The target was an AtzH-like domain-containing protein from Actinoplanes.

Target sequence: MDADVIAEVGTAFEAYEKALIRNDVDAIIGFFAGDAVRYGLADMQIGLEEQRRWRLAQPPLPPGRRLKDTIIQAYGPDVAVVNTLFGYPGSEVLGRQSQTWVRLPEGWRIVAAHVSEPRGQPT

Starting nanobody (the binder), numbered sequentially along the chain: QVQLVESGGGLVQPGRSLRLSCAASGYKGTILYMAWYRQAPGKQRELVASIFIGGDADYADSVKGRFTISRDNGKNTVYLQMNSLKPEDTAVYYCNVDFGSYWGQGTQVTVSS

Co-folded model of the target and the binder:
Amino acid sequence: MDADVIAEVGTAFEAYEKALIRNDVDAIIGFFAGDAVRYGLADMQIGLEEQRRWRLAQPPLPPGRRLKDTIIQAYGPDVAVVNTLFGYPGSEVLGRQSQTWVRLPEGWRIVAAHVSEPRGQPT
Amino acid sequence: QVQLVESGGGLVQPGRSLRLSCAASGYKGTILYMAWYRQAPGKQRELVASIFIGGDADYADSVKGRFTISRDNGKNTVYLQMNSLKPEDTAVYYCNVDFGSYWGQGTQVTVSS
Repeated sequence: MDADVIAEVGTAFEAYEKALIRNDVDAIIGFFAGDAVRYGLADMQIGLEEQRRWRLAQPPLPPGRRLKDTIIQAYGPDVAVVNTLFGYPGSEVLGRQSQTWVRLPEGWRIVAAHVSEPRGQPT
Repeated sequence: QVQLVESGGGLVQPGRSLRLSCAASGYKGTILYMAWYRQAPGKQRELVASIFIGGDADYADSVKGRFTISRDNGKNTVYLQMNSLKPEDTAVYYCNVDFGSYWGQGTQVTVSS
């Protein structure tokens, strides 16, 4: 059922977010499919080796990361999309995170990820 | 509009139990994080317990072993079972969703002999 898929993906997403917060690069990478594509704020990785290399070069995330208004949508038993806002203390700017999750033989995995922030309004 | 409504507070003697409930309405997505905070007079609001959608829970040291957080995802409701209550547990208890983004108005818990 969609509710079961939403709960499973929600649990996997929670574990992924915890791995991000503790900067556990091996755990983080384990949530991605081998051929996953990730667009970060200023970076892009195709496949796990590029992502591992990039994440090992980055400092840990600032403390106090919070999520807001998360939406998980199921599309059959094996595909889900997660969209969420995220933020940090001291900033009113909320980032946006979108992920496509697919149920593979090894478990739920991210196959595509995108992170963005709003820009100032056009003049 | 997201609304959080707490219930279940009251006046009880030390050693007794209370169960708090908080129902969320108007939330358009999936609530990943629900929590209980408390604030005693003259003190800062503190985290009591939190729970994620998959059931992973965390507790303040002062309540471990006495309090249990749980949630019913189908009802968007979080519960706090408070056993072996102490006078130090006296506070207004607040329901929280999305890491401080949404708050209820609170329910008073008073533990006094």

All structures and binding effects described here were computational predictions, and none was measured experimentally.

The first mutant of the binder had leucine in place of Ile53, leucine in place of Asp98 and asparagine in place of Tyr102. Ile53, in CDR2, had rested on target Gly10, while the other two, in CDR3, lay against target Lys68 and hydrogen-bonded to Asp69. The combination was predicted to be severely damaging. No reliable binding mode emerged, perhaps partly because a leucine side chain cannot hydrogen-bond as Asp98 did.

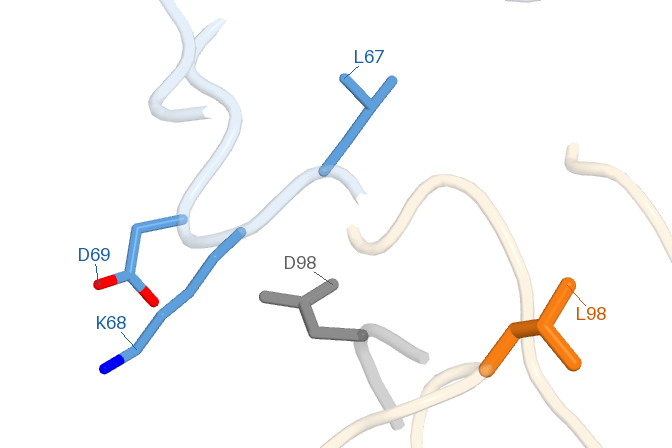
Leucine in place of Asp98 near target Leu67, Lys68 and Asp69, overlaid on the earlier pose, with the old side chain gray, the new one orange and target residues blue. Only one of the repeated predictions is pictured each time, with dashes for its possible hydrogen bonds; a bond that most other predictions lack is treated as absent in the text.

The starting design next received threonine in place of Gly54, tyrosine in place of Asp56 and valine in place of Ser101. Gly54 had grazed target Thr11, Asp56 had formed a salt bridge with target Lys18 near Glu14, and Ser101 had met target Lys68. A large loss was predicted. The binder's placement became uncertain, possibly because tyrosine lacks the charge to pair with Lys18.

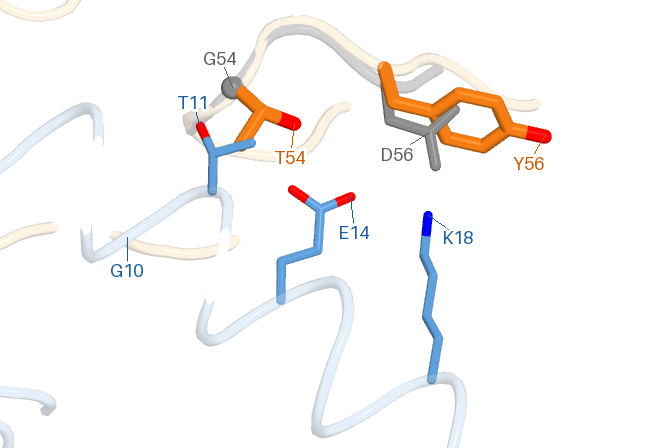
Tyrosine in place of Asp56 and threonine in place of Gly54, overlaid on the earlier pose near target Thr11, Glu14 and Lys18.

Another mutant of the starting design combined leucine in place of Phe52, which had leaned on target Glu14 and Lys18, with serine in place of Gly54, beside target Thr11. It was predicted to stabilize the complex and became the best design so far. Leu52 kept contact with Glu14, while Ser54 met Thr11 and hydrogen-bonded to Glu14 through both backbone and side chain. The binder's Ile53 backbone also bonded to Glu14, and Asp56 no longer sat close to that like charge. Together, the changes probably let CDR2 satisfy this helical glutamate better.

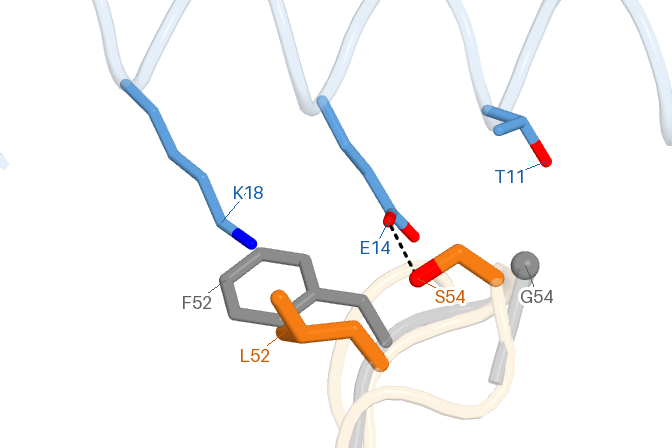
Leucine in place of Phe52 and serine in place of Gly54, with target Thr11, Glu14 and Lys18.

In CDR1, the next mutant had threonine in place of Tyr27, asparagine in place of Gly29 and tyrosine in place of Thr30. Tyr27 had hydrogen-bonded to the backbone of target Asp69 and Thr70, and Gly29 had brushed Thr70 and Ile71. Thr30 had paired backbones with target Thr70 and touched Ile6 and Ile72. The mutant was far inferior by the score. It lacked a dependable pose, and crowding by the ring at position 30 was one possible cause.

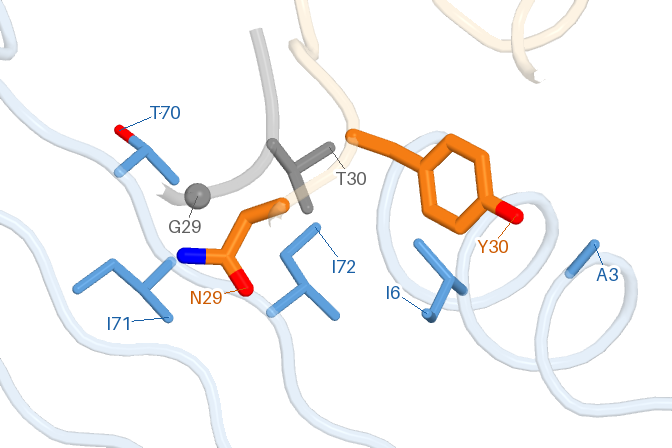
Tyrosine in place of Thr30 and asparagine in place of Gly29, with target Ile6, Thr70, Ile71 and Ile72.

Alanine in place of Thr30, beside target Ile6 and Ile72, was tested with isoleucine in place of Phe99 and histidine in place of Ser101. Phe99 had contacted target Arg66 and bonded to it through its own backbone, and Ser101 had touched Lys68. These changes were predicted to destabilize the complex greatly. Most contacts survived, but Ala30 did not reach Ile6 and Ile99 lacked the hydrogen bond, modest differences that did not fully explain the result.

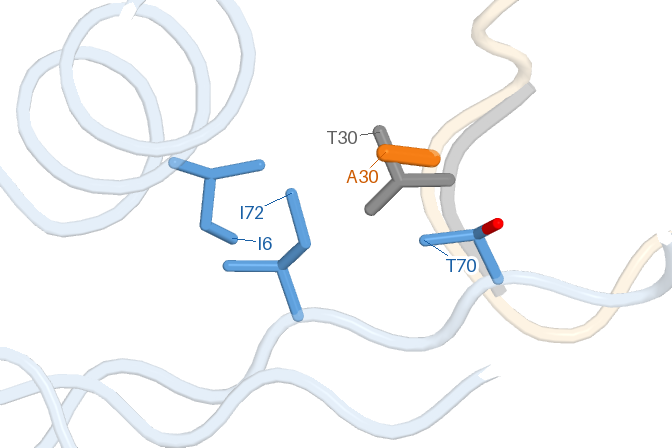
Alanine in place of Thr30, with target Ile6, Thr70 and Ile72.

Arginine in place of Leu52, which lay on target Glu14, was paired with tryptophan in place of Tyr102, the partner of target Lys68 and Asp69. The predicted loss was large. No trustworthy complex was modelled; arginine may have been repelled by target Lys18, and tryptophan lacked the tyrosine hydroxyl.

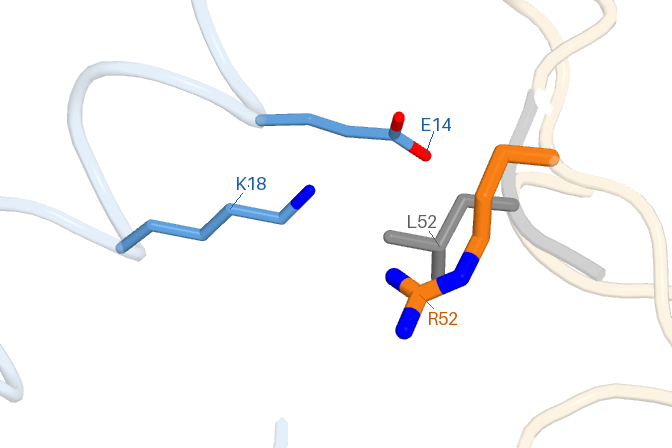
Arginine in place of Leu52, with target Glu14 and Lys18.

The following mutant carried tryptophan in place of Thr30, glutamate in place of Asp56 and asparagine in place of Ser101. The old residues had engaged the target at Ile6, Thr70 and Ile72, at Lys18, and at Lys68, respectively. It scored far below the best design so far. Its pose was unresolved, and since glutamate preserved the charge, the bulky tryptophan was a plausible suspect.

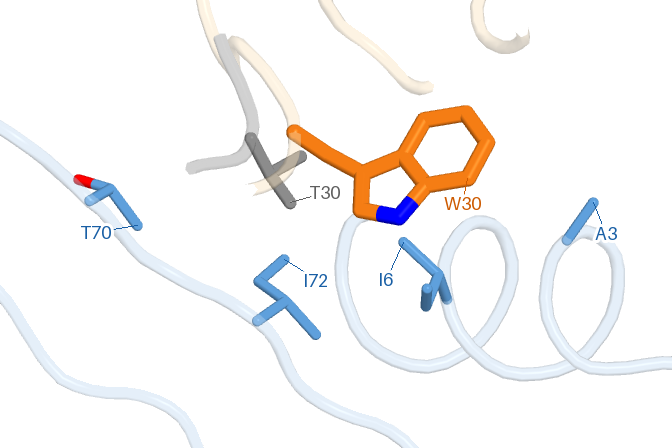
Tryptophan in place of Thr30, with target Ile6, Thr70 and Ile72.

Methionine in place of Asp56, glutamine in place of Ser101 and alanine in place of Tyr102 altered the residues facing target Lys18, Lys68 and Asp69. The set was predicted to be highly damaging. The binder adopted a different pose, with Met56 against target Lys18, Ala19, Arg22 and Asp24, Gln101 against target Arg103, and Ala102 without a steady partner. Polar anchors had probably been weakened on both sides of the site.

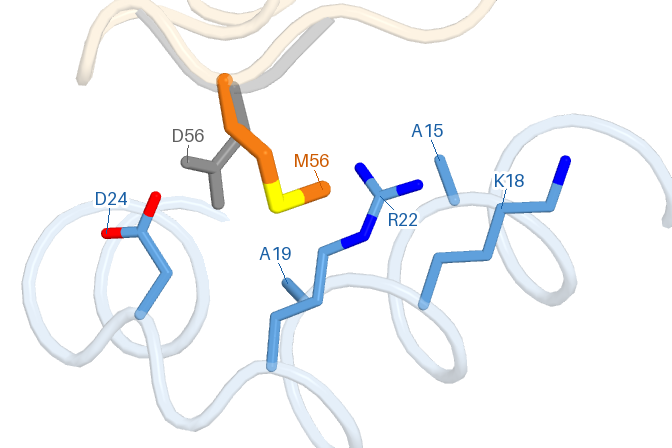
Methionine in place of Asp56 near target Lys18, Ala19, Arg22 and Asp24, with the old binder overlaid on the new pose.

Isoleucine in place of Tyr27, which had bonded to the target backbone at Asp69 and Thr70, accompanied aspartate in place of Ser101, next to target Lys68. This pair was inferior by the score. Asp101 formed a salt bridge with Lys68 and CDR3 gained contacts with Asp69, but Ile27 had no lasting contact and the binder's Ile53 lost its bond to target Glu14. The gains apparently did not offset the losses.

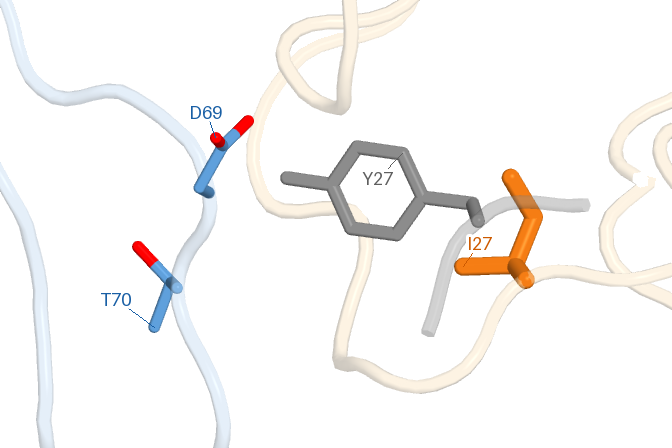
Isoleucine in place of Tyr27, with target Asp69 and Thr70.

The next changes were arginine in place of Lys28, phenylalanine in place of Ile53 and threonine in place of Ala57. Lys28 had skimmed target Ile71, Ile53 had contacted target Gly10 and Glu14, and Ala57 had no regular partner. A gain was predicted, and all three were carried forward. Phe53 lay over target Ala7 and Gly10 and kept the backbone bond to Glu14, although Ser54 lost contact with target Thr11. Arg28 and Thr57 remained peripheral. Small helix residues can leave a flat surface suited to an aromatic ring, making Phe53 the likeliest contributor, though it was not tested alone.

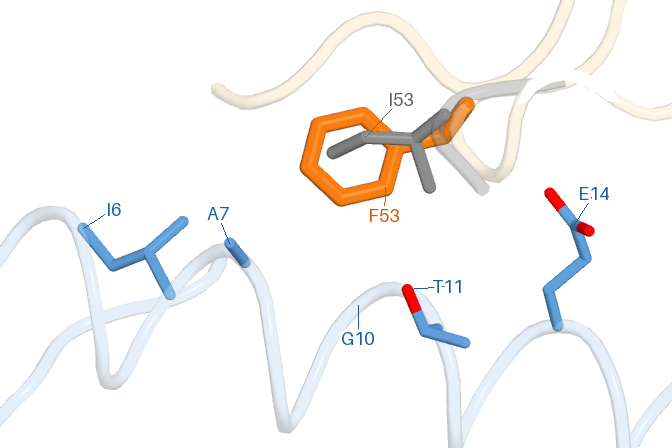
Phenylalanine in place of Ile53, with target Ala7, Gly10 and Glu14.

Proline in place of Thr30, tyrosine in place of Leu32 and leucine in place of Phe53 followed. The old residues had touched target Thr70 and Ile72, Phe13 and Thr70, and Ala7, Gly10 and Glu14, respectively. Marked destabilization was predicted. The binder could not be placed reliably; proline lacks a backbone NH for strand pairing, and tyrosine may have been too large beside Phe13.

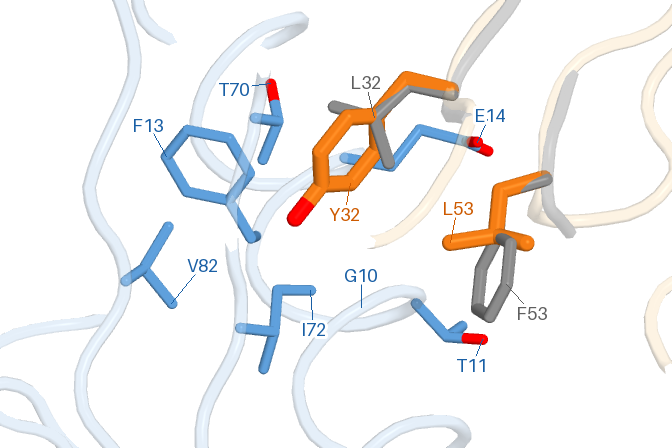
Tyrosine in place of Leu32 and leucine in place of Phe53, overlaid on the earlier pose near target Gly10, Phe13, Glu14 and Thr70.

Leucine in place of Phe53, over target Ala7 and Gly10, was also combined with isoleucine in place of Asp98, which had engaged target Lys68 and the Asp69 backbone. This mutant was much inferior by the score. No credible pose was found, perhaps because it gave up both the ring and a polar anchor.

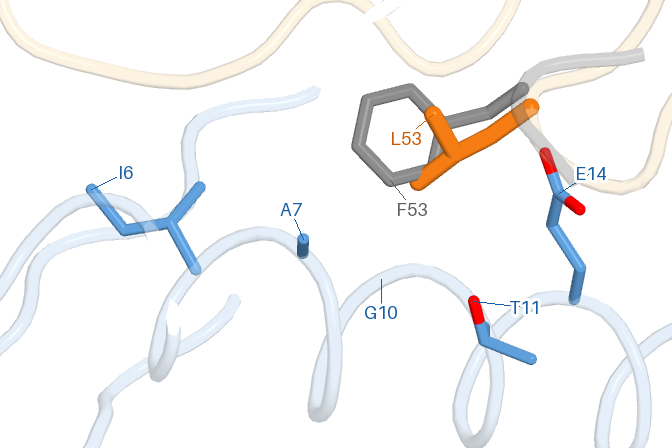
Leucine in place of Phe53, with target Ala7, Gly10 and Glu14.

Serine in place of Thr30, tyrosine in place of Ser54 and lysine in place of Tyr102 changed residues that had hydrogen-bonded to target Thr70, Glu14 and Asp69, respectively. The result was a large predicted loss. In a different pose, Ser30 grazed target Arg109, Tyr54 met target Asp26 and Lys102 had no stable contact. Disturbing all three loops probably undermined the original fit.

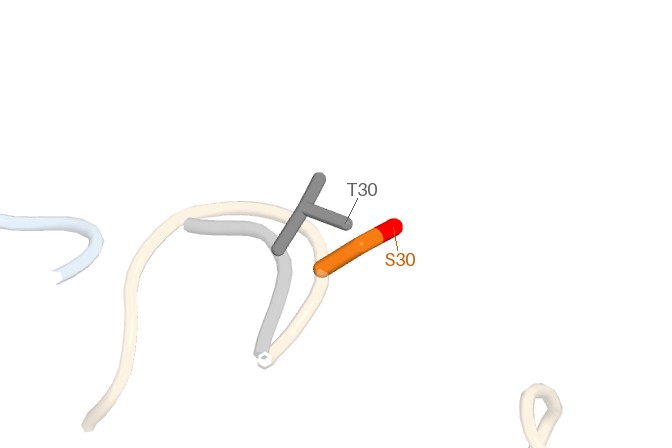
Serine in place of Thr30, with the old binder overlaid on the new pose and no target residue near enough to draw.

A further mutant had valine in place of Thr30, aspartate in place of Leu52 and glutamine in place of Phe99. These positions had contacted target Thr70 and Ile72, Glu14, and Arg66, respectively. It was predicted to be advantageous and became the best design so far. Val30, similar in shape to threonine but nonpolar, kept the backbone pairing and the contact with Ile72. Asp52 formed a salt bridge with target Lys18, despite lying near the like charge of Glu14. Gln99 stayed against Arg66 and bonded to the target Leu67 backbone, while the binder's Ser101 gained a hydrogen bond to Arg66. The new polar contacts probably helped, but their contributions could not be separated.

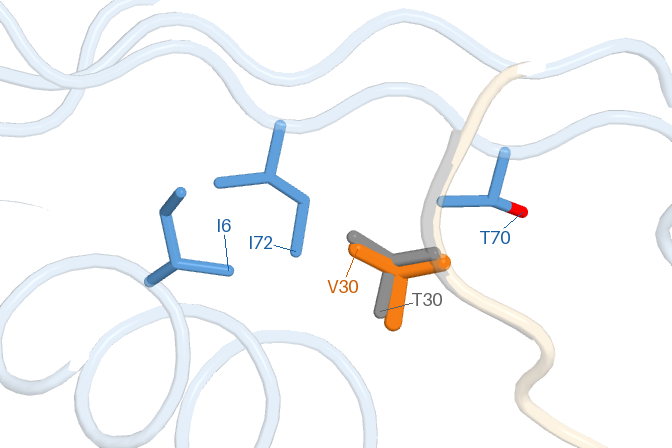
Valine in place of Thr30, with target Ile6, Thr70 and Ile72.

That design then received lysine in place of Tyr27, isoleucine in place of Arg28 and asparagine in place of Gln99. Tyr27 and Gln99 had bonded to the target backbone at Asp69 and Leu67, and Arg28 had lightly touched target Thr70 and Ile71. The changes were predicted to destabilize the complex strongly. Both CDR1 positions disengaged, and Ser101 lost its bond to target Arg66. Asn99 contacted Arg66 and bonded to it through its own backbone, but was apparently too short to reach Leu67.

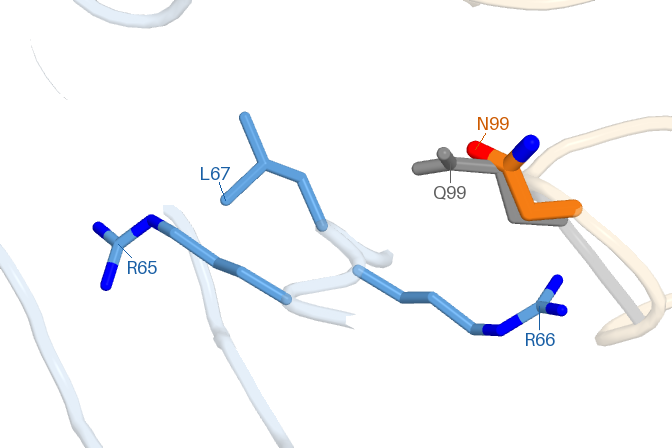
Asparagine in place of Gln99, with target Arg65, Arg66 and Leu67.

Asparagine in place of Asp52, leucine in place of Phe53 and lysine in place of Tyr102 were tested together. The old side chains had met target Glu14 and Lys18, Ala7 and Gly10, and Lys68 and Asp69, respectively. A heavy loss was predicted. Neutral Asn52 made no salt bridge, and Leu53 kept Gly10 and Glu14 but missed Ala7. Lys102, possibly repelled by Lys68, made no steady contact, and the binder's Asp98 also came away from the target.

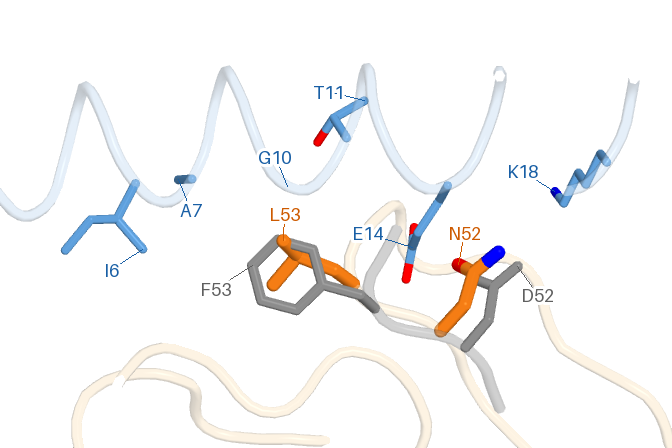
Leucine in place of Phe53 and asparagine in place of Asp52, with target Ala7, Gly10, Glu14 and Lys18.

Histidine in place of Tyr27, serine in place of Asp98 and phenylalanine in place of Tyr102 altered residues that had all hydrogen-bonded to target Asp69, the latter two also touching Lys68. This was predicted to be very damaging. His27 and Phe102 had no persistent contacts, Ser98 only brushed the target, and Gln99 and Ser101 lost their hydrogen bonds. Aromatic rings alone seemed insufficient without the tyrosine hydroxyls.

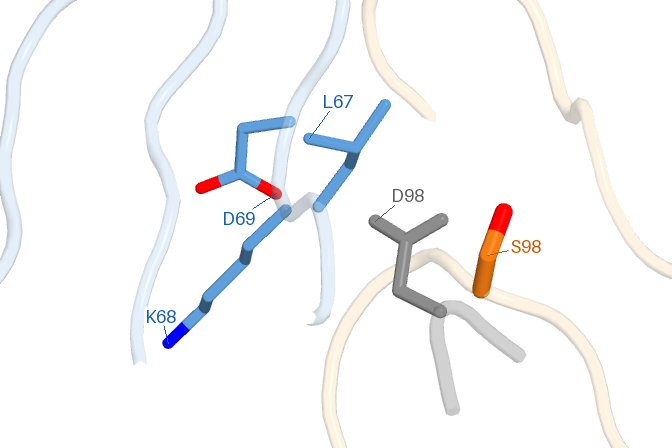
Serine in place of Asp98, with target Leu67, Lys68 and Asp69.

Arginine in place of Val30, asparagine in place of Asp52 and isoleucine in place of Tyr102 affected the contacts with target Thr70 and Ile72, Glu14 and Lys18, and Lys68 and Asp69, respectively. By the score, the mutant was far inferior. No pose could be assigned with confidence; a long, charged arginine probably suited Ile72 poorly, and the other changes removed a charge and a hydroxyl.

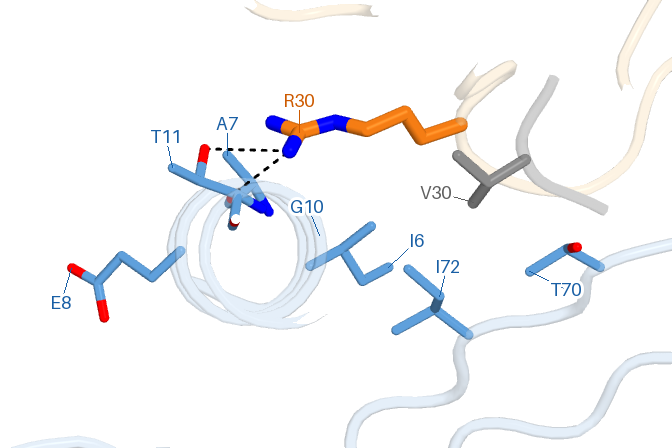
Arginine in place of Val30, with target Ile6, Thr70 and Ile72.

The best design overall differed from the start by Arg28, Val30, Asp52, Phe53, Ser54, Thr57 and Gln99. It was far superior to the start by the score, and its interface was predicted with confidence.

Final sequence: QVQLVESGGGLVQPGRSLRLSCAASGYRGVILYMAWYRQAPGKQRELVASIDFSGDTDYADSVKGRFTISRDNGKNTVYLQMNSLKPEDTAVYYCNVDQGSYWGQGTQVTVSS

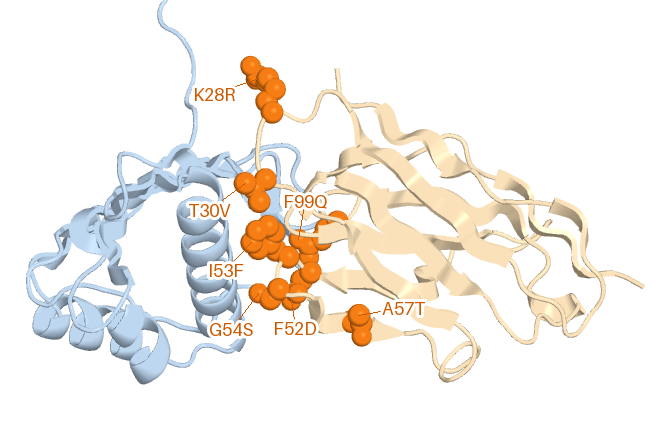
The final complex, with the target pale blue, the binder pale orange and side chains differing from the start shown as orange spheres.

The predictions favored a binder that engaged both the target helix spanning Ala7 to Lys18 and the segment from Arg66 to Ile72. On the helix, they favored an aromatic ring at binder position 53 over Ala7 and Gly10, a small hydrogen-bond donor at 54 for Glu14, and aspartates at 52 and 56 for Lys18. Along the other segment, they favored a compact, branched residue at binder position 30, pairing backbones with Thr70 and touching Ile72, with Leu32 retained against target Phe13. The binder's Tyr27, Asp98 and Tyr102 supplied hydrogen bonds around target Asp69, while its Gln99 and Ser101 served target Arg66 to Lys68.

The predictions argued against replacing the binder's Tyr27, Asp56, Asp98 or Tyr102, putting bulky residues or proline at position 30, and bringing positive charge toward target Lys18 or Lys68. Because every mutant combined several changes, these preferences remained inferences about individual positions.